Refining a nanobody against a streptococcal DUF3284 protein

The target is a DUF3284 domain-containing protein from Streptococcus, possibly just one domain of it. Its site is a face of beta strands with adjoining loops, mixing hydrophobic, polar and charged side chains.

Target sequence: MEVIVSKTTHLSPETLFAVLKKSLKEDYIANTQQNLADSDVKEGLTFVKNYGKNHQNSVRVLVSSFVENHRYEALFSSNRGSQVILYELTSLGDGKTMLRLKQETIPASFVQNLNDYLMSFLFKKSLKRQLSAQLTALINAAS

Starting nanobody: EVQLVESGGGLVQAGGSLRLSCVASGINLSRNVLAWYRQPPGNERDWVATILGPRALYADSVKGRFTVSRDNAKNTLYLQMNSLEPEDTATYYCWDFNNEIWGQGTLVTVSS

Every structure here is computed, as is every verdict on binding; nothing is measured. Numbering runs sequentially along each chain, without an antibody scheme, and residues are the binder's unless marked as the target's.

In the starting model, framework W47 and CDR2 residues T50, L52 and L57 cover a patch around target L62, L75 and I106. R55 forms salt bridges with target E73 and E104, while CDR3 reaches target R60. Each mutant is made from the best design so far, the incumbent, and compared with it.

E100 in CDR3 forms a salt bridge with target R60. True or false: E100M would outperform the incumbent?

Result: False, it is predicted to underperform. Methionine makes no steady contact, and L57 loses target V84. Removing arginine's charge partner is the likely cost.

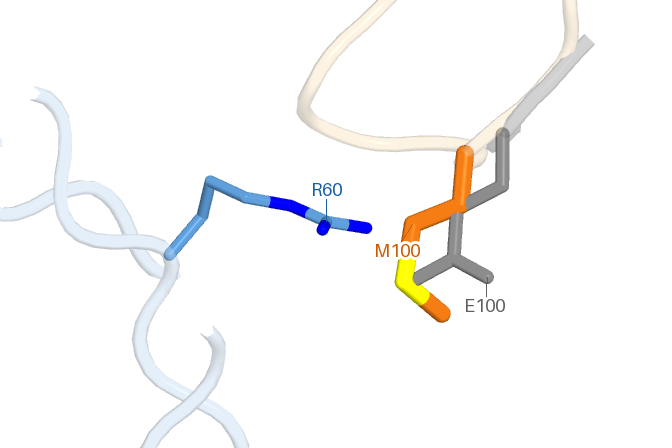
E100M beside target R60, with the old side chain gray, the new one orange and target residues blue. In every panel, a dashed line is a polar contact in that particular model; the text follows the consensus of the predictions, so the two can differ.

Would E100H, replacing the same salt-bridging glutamate, be a stronger or a weaker candidate?

Result: Much weaker, the prediction says, with no reliable binding pose. Histidine also lacks negative charge, suggesting that this position needs an acid.

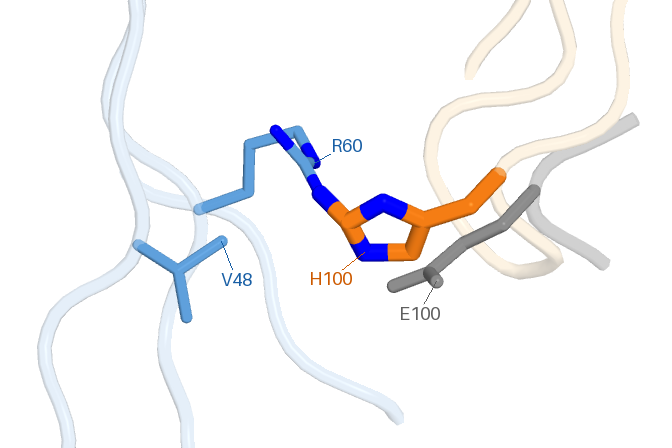
E100H with target V48 and R60.

Y58 in CDR2 grazes target S64, and F97 in CDR3 rests on target R60 and L62. How do Y58W and F97R together affect the favourability of binding?

Result: It drops sharply in the model, and the pose becomes uncertain. Arginine may be repelled by target R60, though either edit could be responsible.

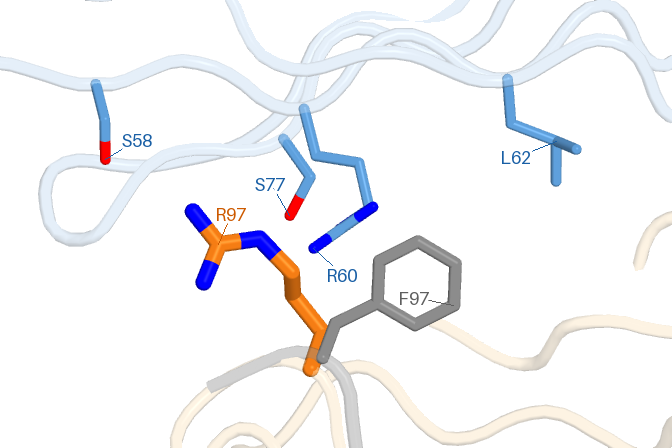
F97R, laid onto the earlier design's pose, with target S58, R60, L62 and S77.

Neither S30 in CDR1 nor N98 in CDR3 steadily touches the target. Good or bad for binding: S30K with N98W?

Result: Good, by prediction, and this mutant becomes the incumbent. W98 hydrogen-bonds to target S77 and the backbone of target S78, and lies against target S78 and N79. K30 makes no steady contact, which points to tryptophan's added surface, although neither edit is tested alone.

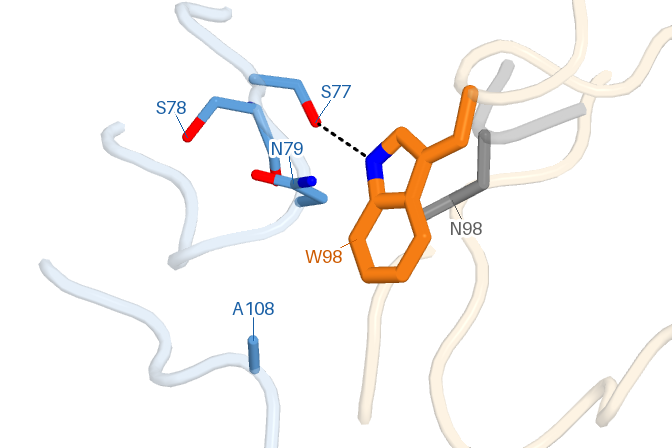
N98W with target S77, S78, N79 and A108.

R31 in CDR1 only brushes target A108 and S109. Does R31D cost us anything?

Result: No cost; predicted binding holds, and the incumbent stays. Aspartate is equally peripheral, which probably explains why reversing the charge matters so little.

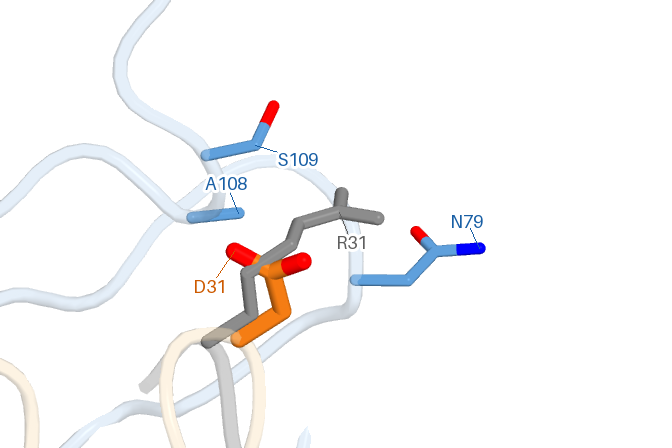
R31D with target N79, A108 and S109.

L52 touches target I106, L57 covers target S64, L75 and V84, and W98 lies along target S77 to N79. What are L52M, L57I and W98F together likely to do to binding?

Result: Likely diminish it greatly, as no dependable pose emerges. All three stay hydrophobic, so shape may be the trouble, but the blame cannot be divided.

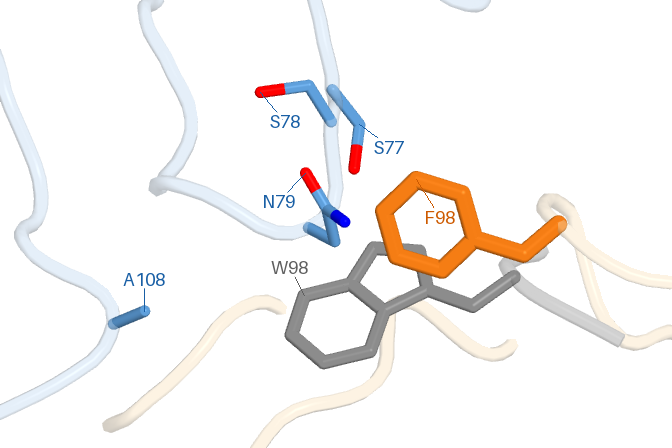
W98F with target S77, S78, N79 and A108.

V33 in CDR1 grazes target L75, S77 and S82, while L52 meets target I106. True or false: V33Y with L52I would beat the incumbent?

Result: False, it is expected to fall short. Y33 reaches target R60, L75 and S77, but I52 trades target I106 for L75, and R55 stops packing on target E104. The added bulk may disturb CDR2's fit.

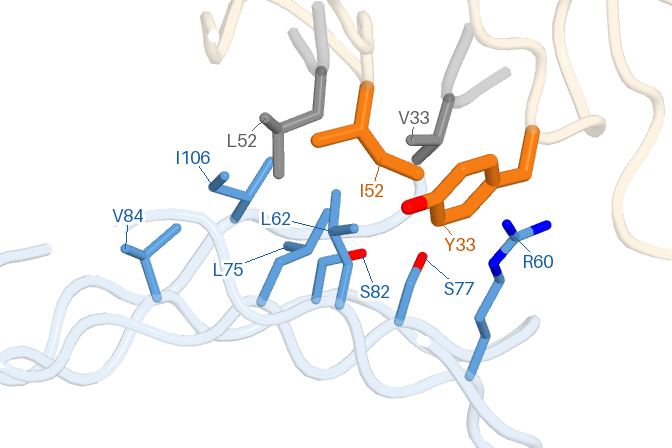
V33Y and L52I with target R60, L75, S77 and I106 among the surrounding residues.

L52 still rests on target I106. Would L52V alone make a stronger or a weaker candidate?

Result: Stronger, the model suggests, and L52V is carried forward. Valine touches both target L75 and I106, so its compact branch seems to suit this hydrophobic spot better than the longer leucine.

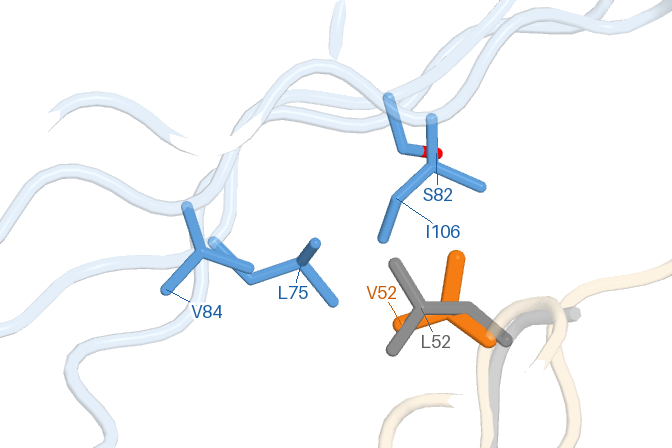
L52V with target L75, S82, V84 and I106.

F97 lies against target R60 and L62. How does F97M affect the favourability of binding?

Result: It is essentially unaffected in the prediction, and F97 stays. Methionine keeps target R60 but loses L62, so an aromatic ring appears unnecessary.

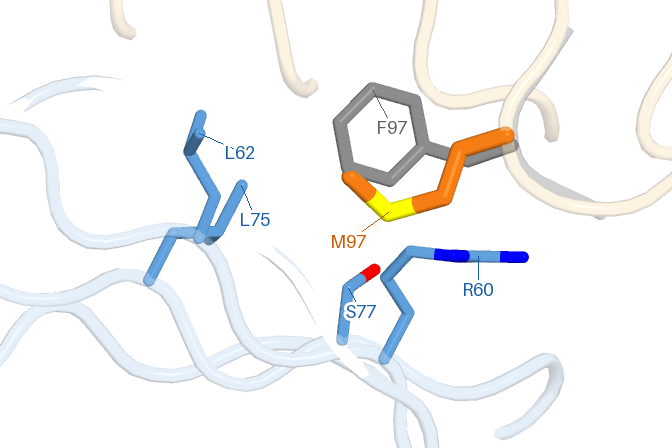
F97M with target R60, L62, L75 and S77.

G53 in CDR2 just skims target I106. Good or bad for binding: G53I?

Result: Bad, as computed. Isoleucine gains no real hold on target I106. W98 loses target N79, and packing on target E43 passes from framework D60 to W47. The contacts explain little; the loop may need glycine's flexibility.

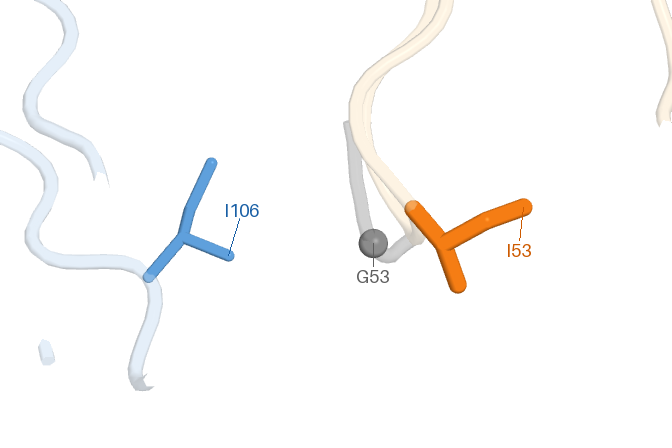
G53I with target I106.

R31 brushes target A108 and S109, L57 covers target S64 and L75, and A59 grazes target E43. Do R31S, L57W and A59F together cost us anything?

Result: Yes, much predicted binding is lost. S31 has no steady contact, F59 packs on target E43, and W57 adds target V84 and a hydrogen bond to target E73. R55, however, loses its salt bridge to that glutamate, which may outweigh the new contacts.

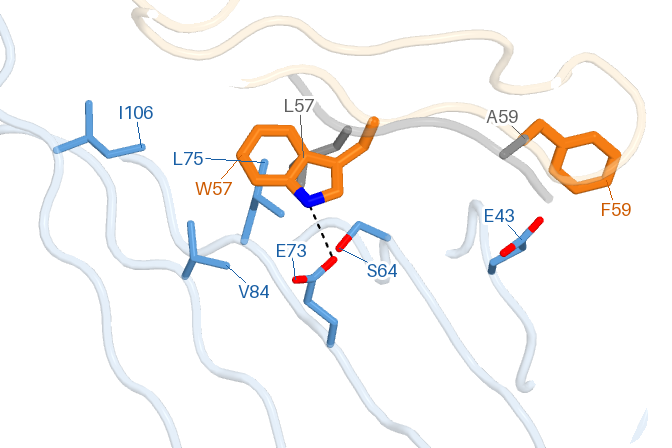
L57W and A59F with target E43, S64, E73, L75, V84 and I106.

W98 now lies against target S78 and N79. What's W98L likely to do to binding?

Result: Likely nothing, so W98 remains. Leucine keeps target N79, and L57 picks up target V84. A medium-sized hydrophobic side chain apparently serves as well as the ring.

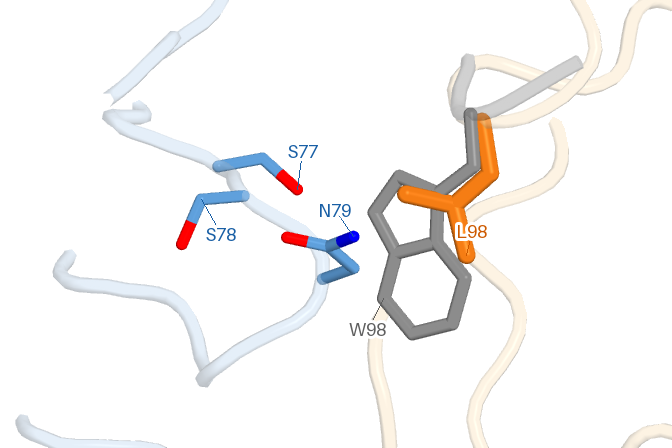
W98L with target S77, S78 and N79.

P54 in CDR2 skims target I106, F97 covers target R60 and L62, and W98 meets target S78 and N79. True or false: P54E, F97M and W98L together would outperform the incumbent?

Result: True, by prediction, and all three are kept. M97 packs on target R60 and L62 and makes a backbone hydrogen bond to the arginine. L98 lies on target S77 and S78, and W95 gains target T46 and R60. E54 has no steady contact. Since the other two edits each tied alone, the gain may come from P54E indirectly or from the combination reseating CDR3.

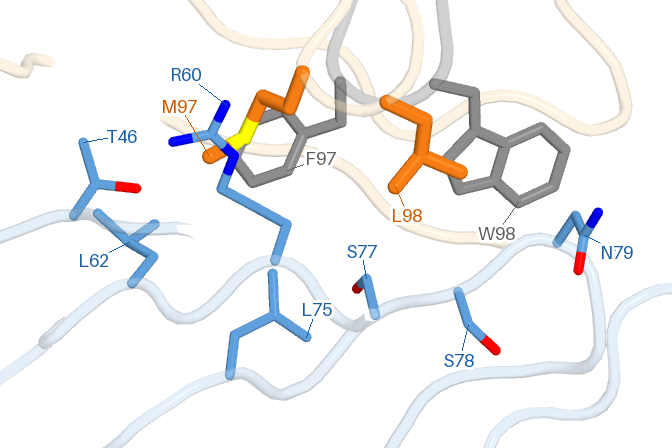
W98L and F97M with target T46, R60, L62, L75 and S77 to N79.

V33 grazes target L75, S77 and S82, and L98 rests on target S77 and S78. Would V33Y with L98Y be a stronger or a weaker candidate?

Result: Far weaker, it is predicted. Y33 packs on target L75 and S77, and Y98 hydrogen-bonds to target S77 and the S78 backbone. Yet V52 loses target I106, W95 loses target T46, and W47 loses target E43. Two rings near one serine may push the binder out of place.

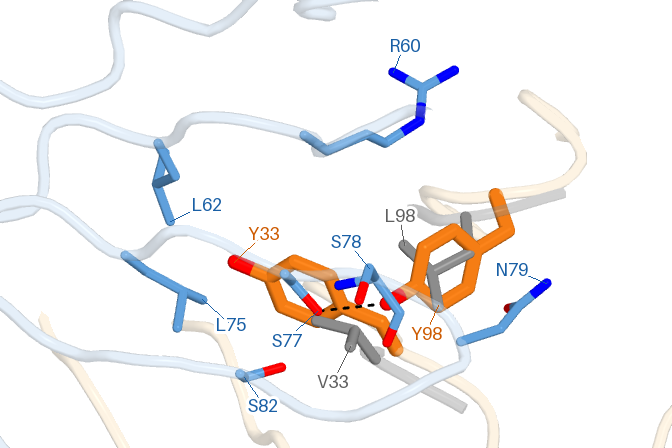
L98Y and V33Y with target L75, S77, S78 and their neighbours.

V52 touches target L75 and I106, E54 has no steady partner, and L98 covers target S77 and S78. How do V52I, E54D and L98V affect the favourability of binding?

Result: It falls steeply in the model, despite a new salt bridge from D60 to target R71. I52 again misses target I106, while D54 and V98 touch nothing steadily. Lost packing at two places is a plausible cause.

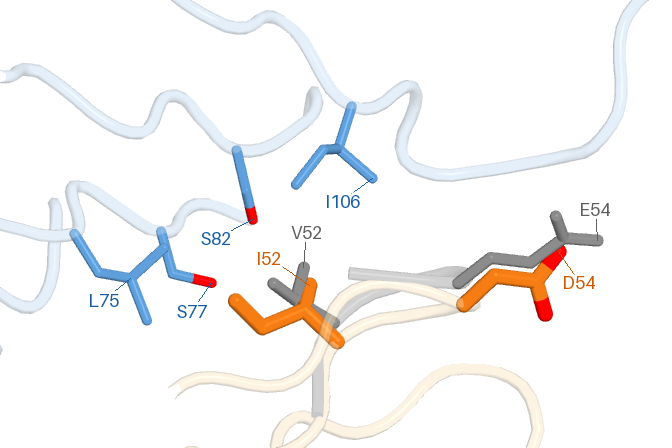
V52I and E54D with target L75, S77, S82 and I106.

T50 sits on target L62, R55 pairs with target E73 and E104, and A59 grazes target E43. Good or bad for binding: T50Y, R55A and A59M?

Result: Very bad, by computation, with no trustworthy pose. Alanine cannot form either salt bridge, and tyrosine may crowd target L62, but the effects are not separated.

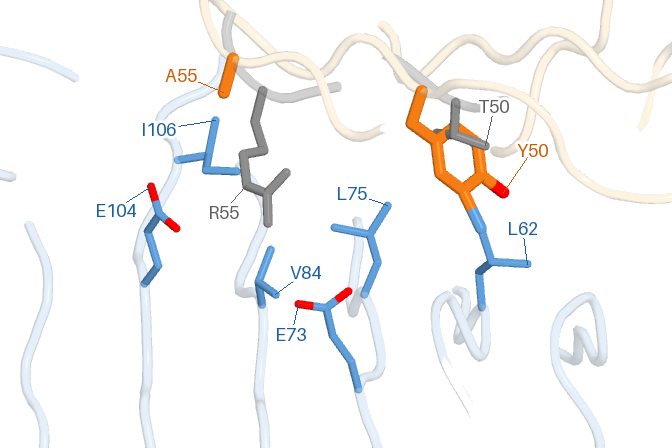
R55A and T50Y with target L62, E73, E104 and nearby residues.

G53 skims target I106, L57 covers target S64 and L75, and W95 lies on target T46 and R60. Do G53W, L57I and W95R cost us anything?

Result: Yes, a large loss is predicted. W53 gains packing on target I106 and A108, but I57 loses target S64, and R55's bridge to target E73 breaks. R95 also brings positive charge near target R60. Each could contribute.

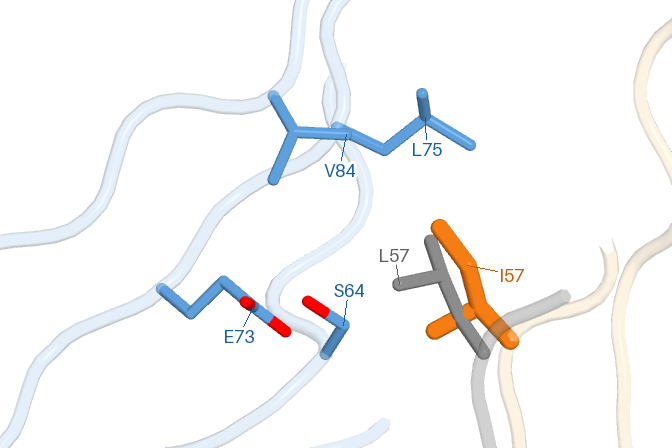
L57I with target S64, E73, L75 and V84.

T50 rests on target L62, V52 spans target L75 and I106, and G53 skims the latter. What are T50K, V52T and G53W likely to do to binding?

Result: Likely diminish it severely; the model finds no convincing pose. Charge and polarity on a hydrophobic patch may be to blame, as may replacing the glycine.

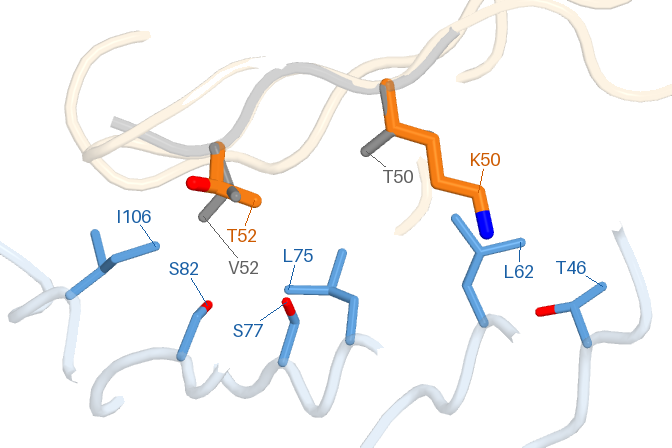
T50K and V52T, laid onto the earlier design's pose, with target L62, L75, I106 and their neighbours.

The best design overall carries S30K, L52V, P54E, F97M and N98L. It is predicted to bind far better than the start, with a confidently modelled interface.

Final nanobody: EVQLVESGGGLVQAGGSLRLSCVASGINLKRNVLAWYRQPPGNERDWVATIVGERALYADSVKGRFTVSRDNAKNTLYLQMNSLEPEDTATYYCWDMLNEIWGQGTLVTVSS

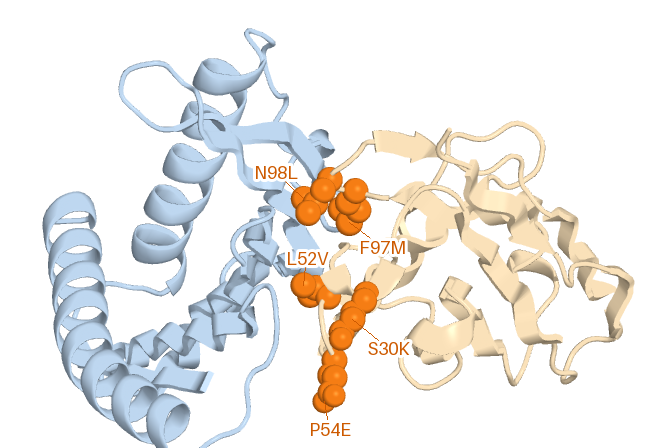
The final complex, target pale blue and binder pale orange, with side chains that differ from the start as orange spheres.

What does this target want? The predictions favor a closely fitted hydrophobic centre: W47 and a small T50 on target L62, valine at 52 on target L75 and I106, and L57 on target S64 and L75. In CDR3 they favor W95 on target T46 and R60, methionine or phenylalanine at 97, and leucine or tryptophan at 98 beside target S78. Complementary charges flank this centre, with an acid at 100 for target R60 and arginine at 55 for target E73 and E104.

They disfavor removing the acid at 100 or replacing G53 with isoleucine. On evidence from combined edits only, they also disfavor positive charge near target R60, disturbing R55's salt bridges, isoleucine at 52 or 57, and large rings at 33, 50, 53 or 57. Extra contacts seem to help little when they displace the existing ones.